# Shaping a minibinder for a Brachyspira SMR domain

The target is SMR, a small MutS-related domain protein from Brachyspira; the sequence used here may cover just one domain of it.

Target sequence: MSKIKNYHYKGNENYDDSSIIYKKFFRDGYYVIDLHYLKKEKAIKALEDTIFNDYFLKKISCPLEIVYGRGNNSIDGYCRLKNYIIEKLDDLKREKFIKLWEFKRYTKYGAIIAYINN

The site spans two helical stretches and their neighbouring loops, where aromatic and aliphatic side chains lie among charged ones. The binder is a 68-residue minibinder.

Starting binder: MLLKDGENIPFSGLEDMDFSKYNIEELKDMIDALKQMLGLVKNPDFKEIITKAIIRLENELKIKEAEQ

This is the structural model for those sequences.
């Protein structure tokens, strides 16, 4: 079964670009995705794919927790990933795919809670 | 019902995706999800992409239903 990459892929190669690996689990009433090991492009793809597949297709109804930090925000890559995730969430909110998002409070790691409009 | 965890559907690849590998239930679930998203989206380029994907999915569903 052939699949085409979700960016500008135009070749005849048959592989699934959705093979990005990251942690997903339920915890404390949130569906958690841990993206902090991923580079920008893979993290944004993982976020898009999670919302489409897990929320719109599989109908998960609890809020989405997006972990973007490496501990207490000490790494430059973490800072850039945070802003890219916020930009993407604002785009998704503009398109009504999410209702709103907020920073997760009272944690020692960087995370955002997004409320999906599914 | 959707595929295993490693077979997520790439949202940004909908225009070029091959739908022939999905069964009837999967196709119906995809159509339902995309119709819900179509009702939300404001961007006309996204509307066009989603609409075209729904048409292709509905055509594939007709093929699969005829094969039963």
């Amino acid at each position: 079964m052939s699949k085409i990459k979700n960016y500008h892929y135009k070749g005849n190669e048959n592989y699934d670009d959705s093979s990005i690996i990251y942690k997903k689990f339920f915890r404390d009433g949130y569906y958690v995705i841990d993206l902090h090991y991923l580079k920008k492009e893979k993290a944004i793809k993982a976020l898009e794919d999670t919302i489409f597949n897990d929320y719109f297709l599989k109908k998960i109804s609890c809020p989405l927790e997006i972990v973007y930090g490496r501990g207490n925000n000490s790494i430059d890559g973490y800072c850039r990933l945070k802003n890219y995730i916020i930009e993407k969430l604002d785009d998704l909110k503009r398109e009504k795919f999410i209702k709103l998002w907020e920073f997760k409070r009272y944690t020692k790691y960087g995370a955002i809670i997004a409320y999906i409009n599914n | 019902m959707l595929l295993k965890d490693g077979e997520n559907i790439p949202f940004s690849g909908l225009e070029d995706m091959d739908f022939s590998k999905y069964n009837i239930e999967e196709l119906k679930d995809m159509i339902d999800a995309l119709k819900q998203m179509l009702g939300l989206v404001k961007n006309p380029d996204f509307k066009e992409i989603i609409t075209k994907a729904i048409i292709r999915l509905e055509n594939e569903l007709k093929i699969k239903e005829a094969e039963q």

Every structure and binding verdict here comes from prediction, and none has been measured. Each round applies its mutations to the current lead, the best design so far, which at first is the starting binder.

## Round 1: L2A and L34F

Problem: How do L2A and L34F change binding?

Solution: They erode predicted binding. Binder Leu34, in the first helix, rests against target Phe52, while Leu2 in the opening loop only grazes target Lys58. The variant cannot be placed reliably on the target. A larger ring may crowd Phe52, but neither mutation is tested alone.

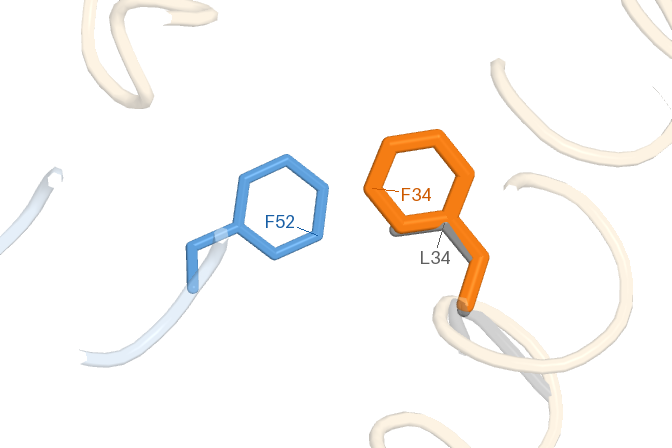
L34F overlaid on the lead's pose beside target Phe52, with the old side chain gray, the new one orange and the target residue blue. Each close-up shows one of several predicted models, with close polar atoms joined by dashes; some don't hold up in repeat predictions, and the text doesn't count them.

## Round 2: M30Y and D32S

Problem: Do M30Y and D32S leave binding better or worse than in the current lead?

Solution: Worse, by prediction. On the binder's first helix, Met30 touches target Leu57 and Asp32 forms a salt bridge with target Lys59. Serine lacks that negative charge and tyrosine is bulkier than methionine; either could explain why no dependable pose emerges.

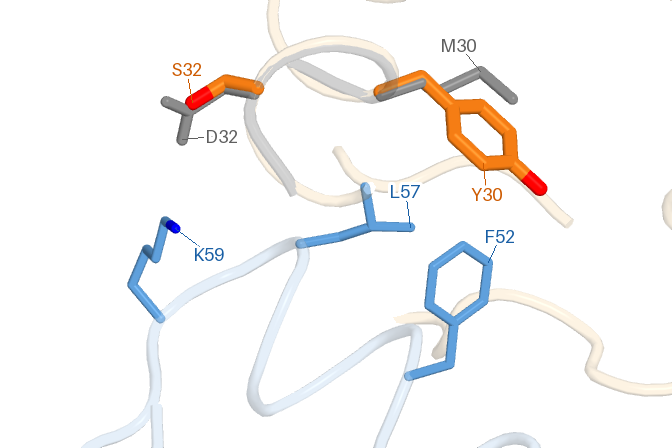
M30Y and D32S overlaid on the lead's pose near target Phe52, Leu57 and Lys59.

## Round 3: N8K

Problem: How would binding shift if the binder took on N8K?

Solution: It is predicted to weaken sharply. Binder Asn8, in the opening loop, lies against target Asn53, and the lysine variant has no clear placement. A longer, positive side chain may sit poorly near the target's own lysines.

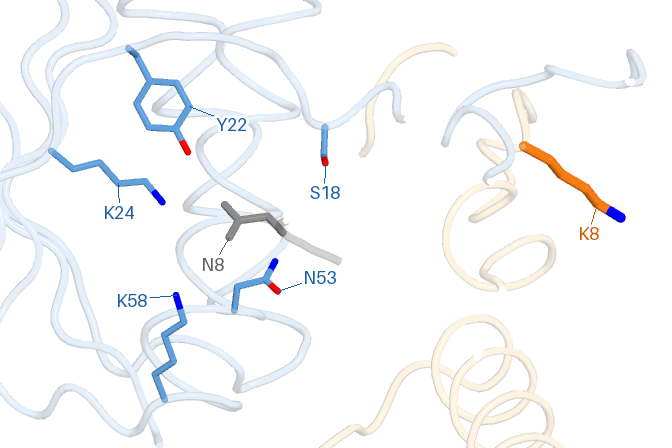
N8K overlaid on the lead's pose near target Tyr22, Lys24, Asn53 and Lys58.

## Round 4: E7R

Problem: Does E7R make this a weaker binder?

Solution: Yes, much weaker in the model. Binder Glu7, in the loop, has no consistent target partner, so direct contacts do not explain why the pose becomes uncertain. Reversing a charge near a lysine-rich target is one possible cause.

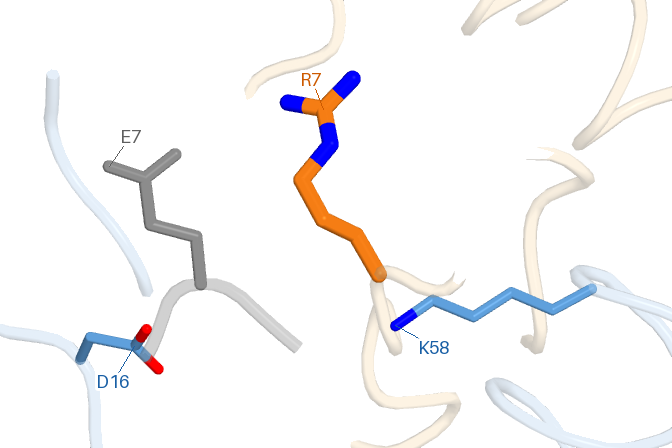
E7R overlaid on the lead's pose near target Asp16 and Lys58.

## Round 5: V41W

Problem: If we introduce V41W, should we expect improvement?

Solution: No, expect a steep decline. Binder Val41, in the loop after the first helix, sits against target Phe97. Tryptophan's double ring probably needs more room than this spot offers, and the variant finds no convincing pose.

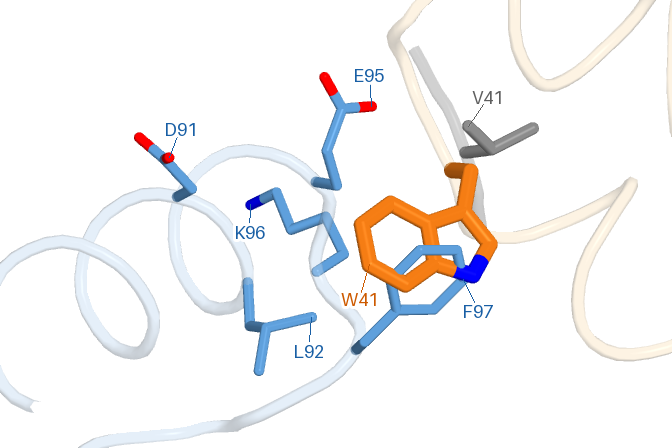
V41W overlaid on the lead's pose near target Leu92, Glu95, Lys96 and Phe97.

## Round 6: G6T and M30F

Problem: Briefly, what do G6T and M30F do to binding?

Solution: They reduce modelled binding and leave the pose unresolved. Binder Gly6 has no lasting contact from the loop, while Met30 meets target Leu57. Both aromatic replacements at position 30 accompany a decline, suggesting that flexible methionine fits better, though each comes with a second mutation.

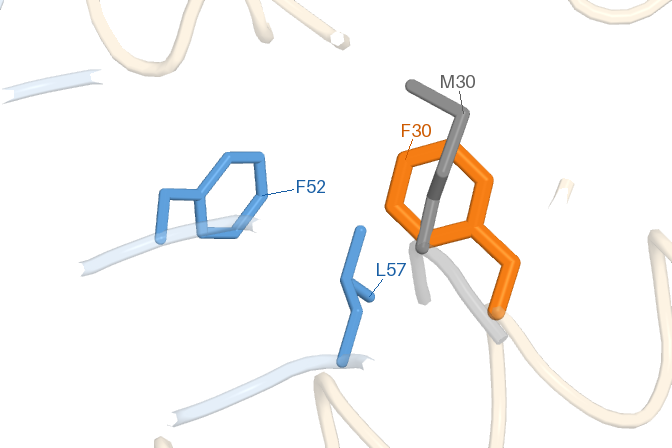
M30F beside target Phe52 and Leu57.

## Round 7: G6H

Problem: Is binding better or worse with G6H?

Solution: Neither; predicted binding looks about equal, and the current lead stays. The pose shifts, but neither glycine nor histidine at this binder loop position holds a target contact. The added ring seems to be tolerated without contributing.

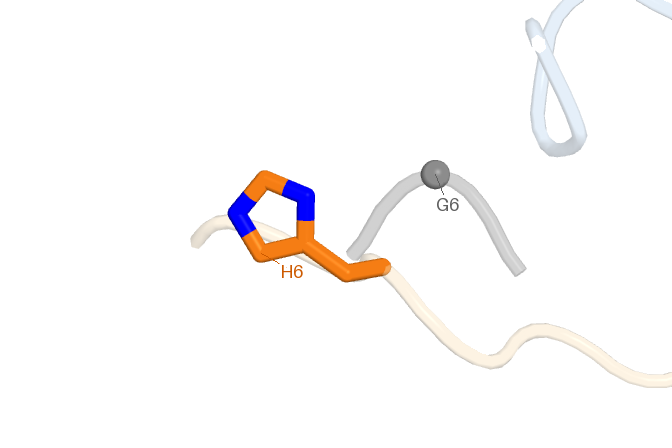
G6H, with no target residue close enough to be drawn.

## Round 8: A33K and N43Y

Problem: How would binding respond to A33K and N43Y?

Solution: It is expected to fall a long way. Binder Ala33, in the first helix, nestles against target Phe56 and Leu57, and loop residue Asn43 makes a backbone hydrogen bond with target Glu95. The variant has no trustworthy pose. Lysine may force bulk and charge into a snug nonpolar contact, although the tyrosine could also be responsible.

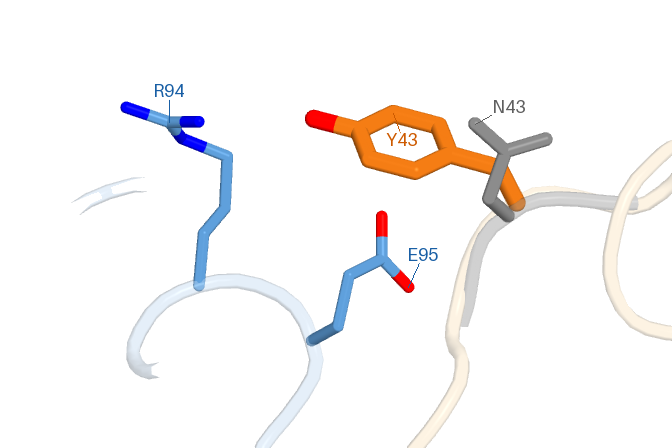
N43Y overlaid on the lead's pose near target Arg94 and Glu95.

## Round 9: V41A

Problem: Does V41A weaken the binder?

Solution: No, it is predicted to bind far more strongly, and this variant becomes the current lead. Binder Ala41 touches target Phe97 just as valine does, with a shift in pose. Together with the tryptophan result, this suggests that a small side chain lets the loop settle more comfortably against the ring.

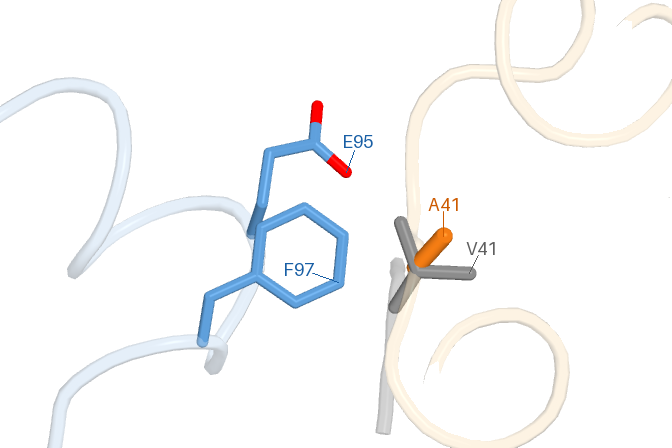
V41A beside target Glu95 and Phe97.

## Round 10: S12V and Q36T

Problem: Should we expect S12V and Q36T to improve the binder?

Solution: No, expect a decline. In a different pose, binder loop position 12 goes from having no stable partner to a backbone hydrogen bond with target Asn53. Meanwhile, helix residue Gln36 gives up its packing against target Phe56 and Asn118 and its hydrogen bond to Lys59. Threonine is probably too short to reach them, a loss that may outweigh the gain.

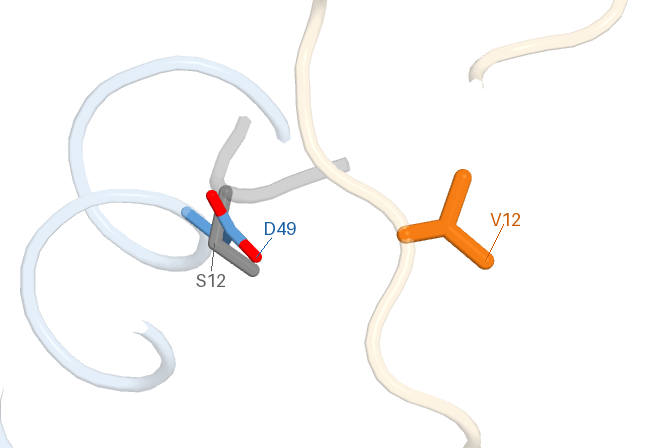
S12V near target Asp49, with the old binder overlaid on the new pose.

## Round 11: E7R

Problem: In short, how does E7R affect binding with Ala41 in place?

Solution: It severely erodes predicted binding. Binder Glu7 still lacks a regular partner, and the arginine variant again cannot be placed. The same result in two backgrounds hints at a longer-range charge effect or a change in loop shape.

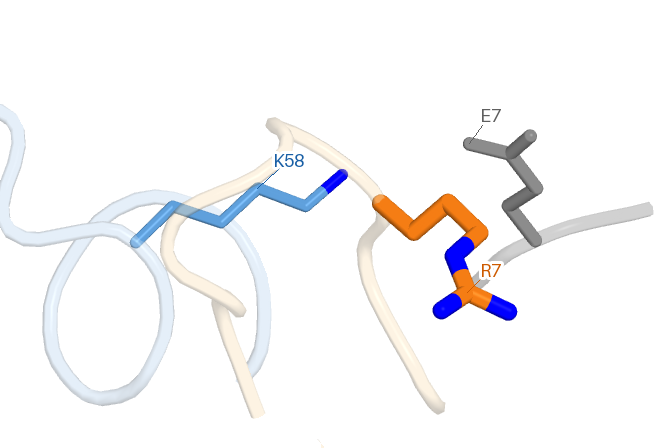
E7R overlaid on the lead's pose near target Lys58.

## Round 12: S12F and A41N

Problem: With S12F and A41N, does the binder hold the target more or less tightly than the current lead does?

Solution: Less tightly, as computed. Unlike serine, binder Phe12 reaches target Glu48, Ile51, Phe52 and Phe97, while Asn41 keeps the Phe97 contact. As the pose shifts, binder Phe11 also meets Phe97, and Asn43 adds contacts with target Glu95.

However, binder Leu40 leaves Phe97, and Lys42 loses its backbone hydrogen bond to Glu95 and its packing against target Lys96. The new contacts may not repay this disturbance around position 41.

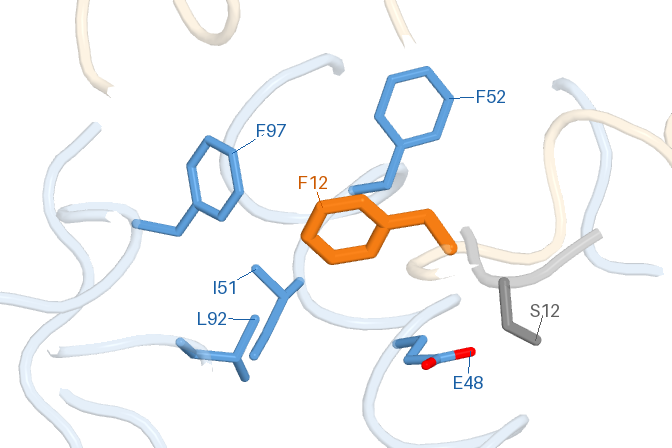
S12F near target Glu48, Ile51, Phe52, Leu92 and Phe97, with the old binder overlaid on the new pose.

## Round 13: G13L and A41V

Problem: Which way would binding move with G13L and A41V?

Solution: It is predicted to weaken greatly, with no reliable pose. Binder Gly13 only brushes target Tyr15, and Ala41 contacts target Phe97. Restoring valine undoes the mutation from round 9 and probably explains much of the drop, though losing a flexible loop glycine may add to it.

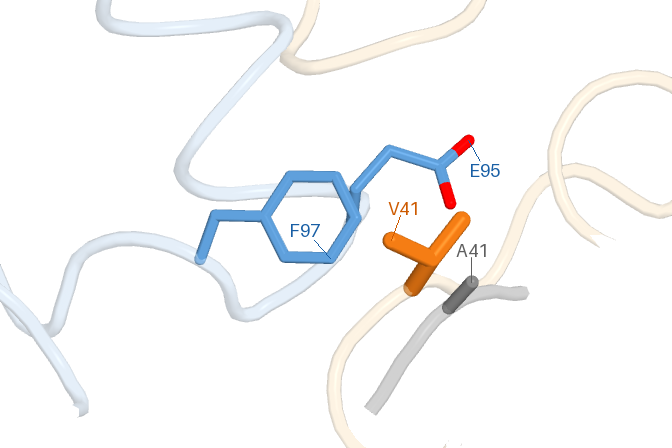
A41V overlaid on the lead's pose beside target Glu95 and Phe97.

## Round 14: M37R

Problem: Is the binder weaker with M37R?

Solution: Yes, far weaker by prediction. From the first helix, binder Met37 touches target Phe52, Phe56 and Phe97. Its pliable, nonpolar chain suits this aromatic cluster, whereas arginine would probably bury a charge there. No credible pose remains.

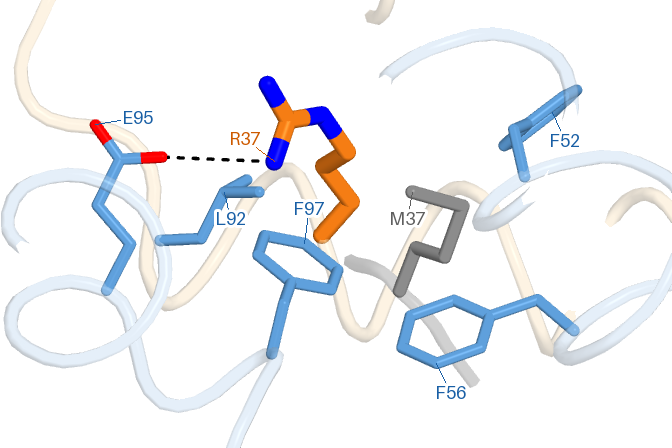
M37R among target Phe52, Phe56, Leu92, Glu95 and Phe97.

## Round 15: P10F and L57A

Problem: If we introduce P10F and L57A, should the binder improve?

Solution: Yes, improvement is expected, and both mutations join the current lead. Binder Pro10 lies against target Tyr15; in the variant's different pose, Phe10 instead meets target Asp91, Leu92 and Glu95 and makes a backbone hydrogen bond with Lys88. The binder's own position 57, in its second helix, has no persistent contact before or after. The loop's new placement may be the benefit, but either mutation could bring it about.

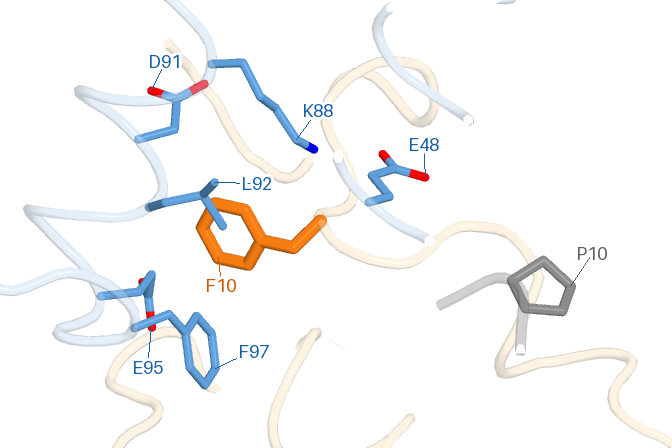
P10F near target Lys88, Asp91, Leu92 and Glu95, with the old binder overlaid on the new pose.

## Round 16: F10R

Problem: Put simply, how does F10R change binding?

Solution: It lowers modelled binding. Binder Arg10 only skims target Glu48 and Lys88, losing phenylalanine's packing and backbone hydrogen bond. The shifted pose brings binder Ile9 onto target Glu95 and Ala41 onto target Phe97, apparently without making up the difference. Despite the acidic residues nearby, position 10 seems to prefer a nonpolar side chain.

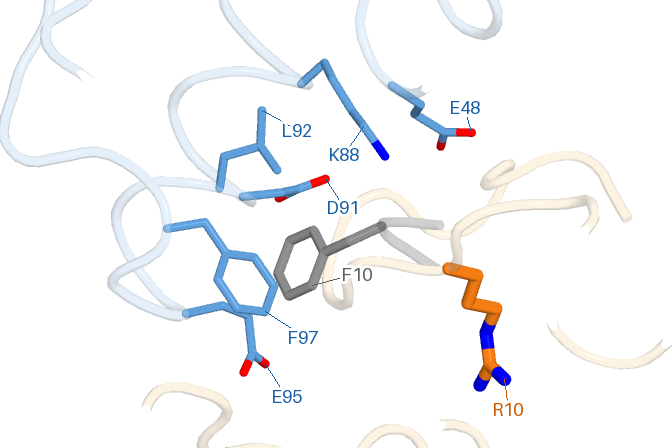
F10R near target Glu48, Lys88, Asp91, Leu92 and Glu95.

## Round 17: I9P and F10P

Problem: Compared with the current lead, is binding better or worse with I9P and F10P?

Solution: Better, in the prediction, and both are carried forward. Each binder position keeps its backbone hydrogen bond with target Lys88. Pro10 stays against target Glu95 and trades Asp91 and Leu92 for Phe97, which binder Ala41 also regains. Adjacent prolines restrict the backbone and may hold the loop in its bound shape, though their separate effects are unknown.

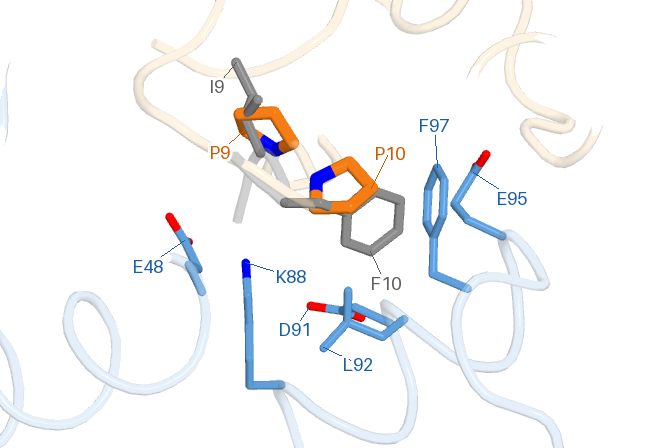
I9P and F10P near target Lys88, Leu92, Glu95 and Phe97.

## Round 18: F11P and L14Q

Problem: How would binding shift with F11P and L14Q?

Solution: It is expected to weaken drastically, and the pose becomes indeterminate. In the binder's loop, Phe11 fits against target Glu48, Ile51, Phe52, Leu92 and Phe97, while Leu14 has no sustained contact. Losing the aromatic ring is the likelier cause, although glutamine could also unsettle the binder's fold.

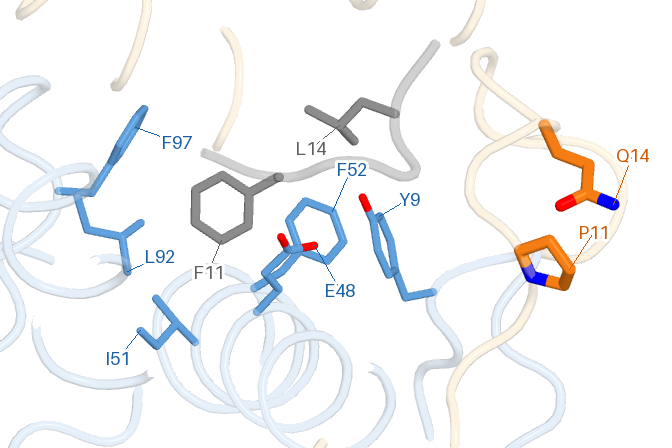
F11P and L14Q overlaid on the lead's pose near target Tyr9, Ile51, Phe52, Leu92 and Phe97.

## The resulting design

The best design overall comes from round 17, and its predicted binding is far better than the starting binder's, with a confidently modelled interface. It carries I9P, V41A and L57A, with position 10 back at its original proline.

Final binder: MLLKDGENPPFSGLEDMDFSKYNIEELKDMIDALKQMLGLAKNPDFKEIITKAIIRAENELKIKEAEQ

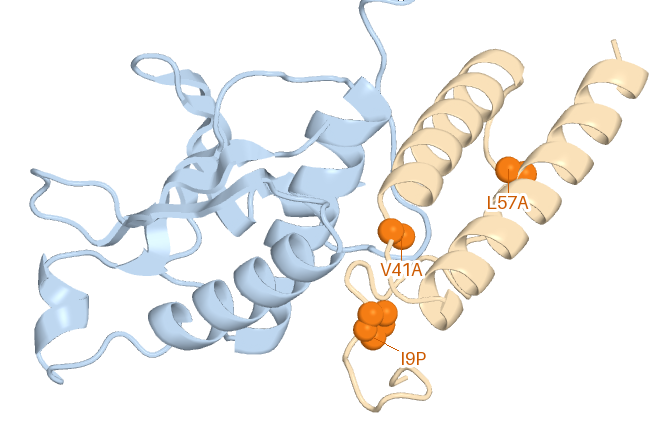
The whole final complex, with the target pale blue, the binder pale orange and the side chains that differ from the start as orange spheres.

## What this target wants

The predictions favor nonpolar cover for target Phe52, Phe56, Leu57 and Phe97. The binder's first helix supplies it through flexible Met30 and Met37, small Ala33, and aliphatic Leu34 and Leu40, helped by aromatic Phe11 and Phe46 from outside that helix. A small side chain at binder position 41 has the clearest support, since alanine alone brings a large predicted gain.

Polar contacts surround this patch. Binder Asp32 and Gln36 offer target Lys59 an acid and a long amide, Ser12 hydrogen-bonds to target Glu48, and Glu7 pairs with target Arg94 in the final pose, despite lying near Glu95. Backbone hydrogen bonds tie binder Pro9 and Pro10 to target Lys88, and binder Lys42 and Asn43 to target Glu95.

The predictions disfavor bulk at binder position 41 and the positive side chains tried at 7, 8, 10 and 37. On the less certain evidence of paired mutations, they also discourage aromatic rings at 30 and 34, lysine at 33, shorter side chains at 32 and 36, and the loss of Phe11.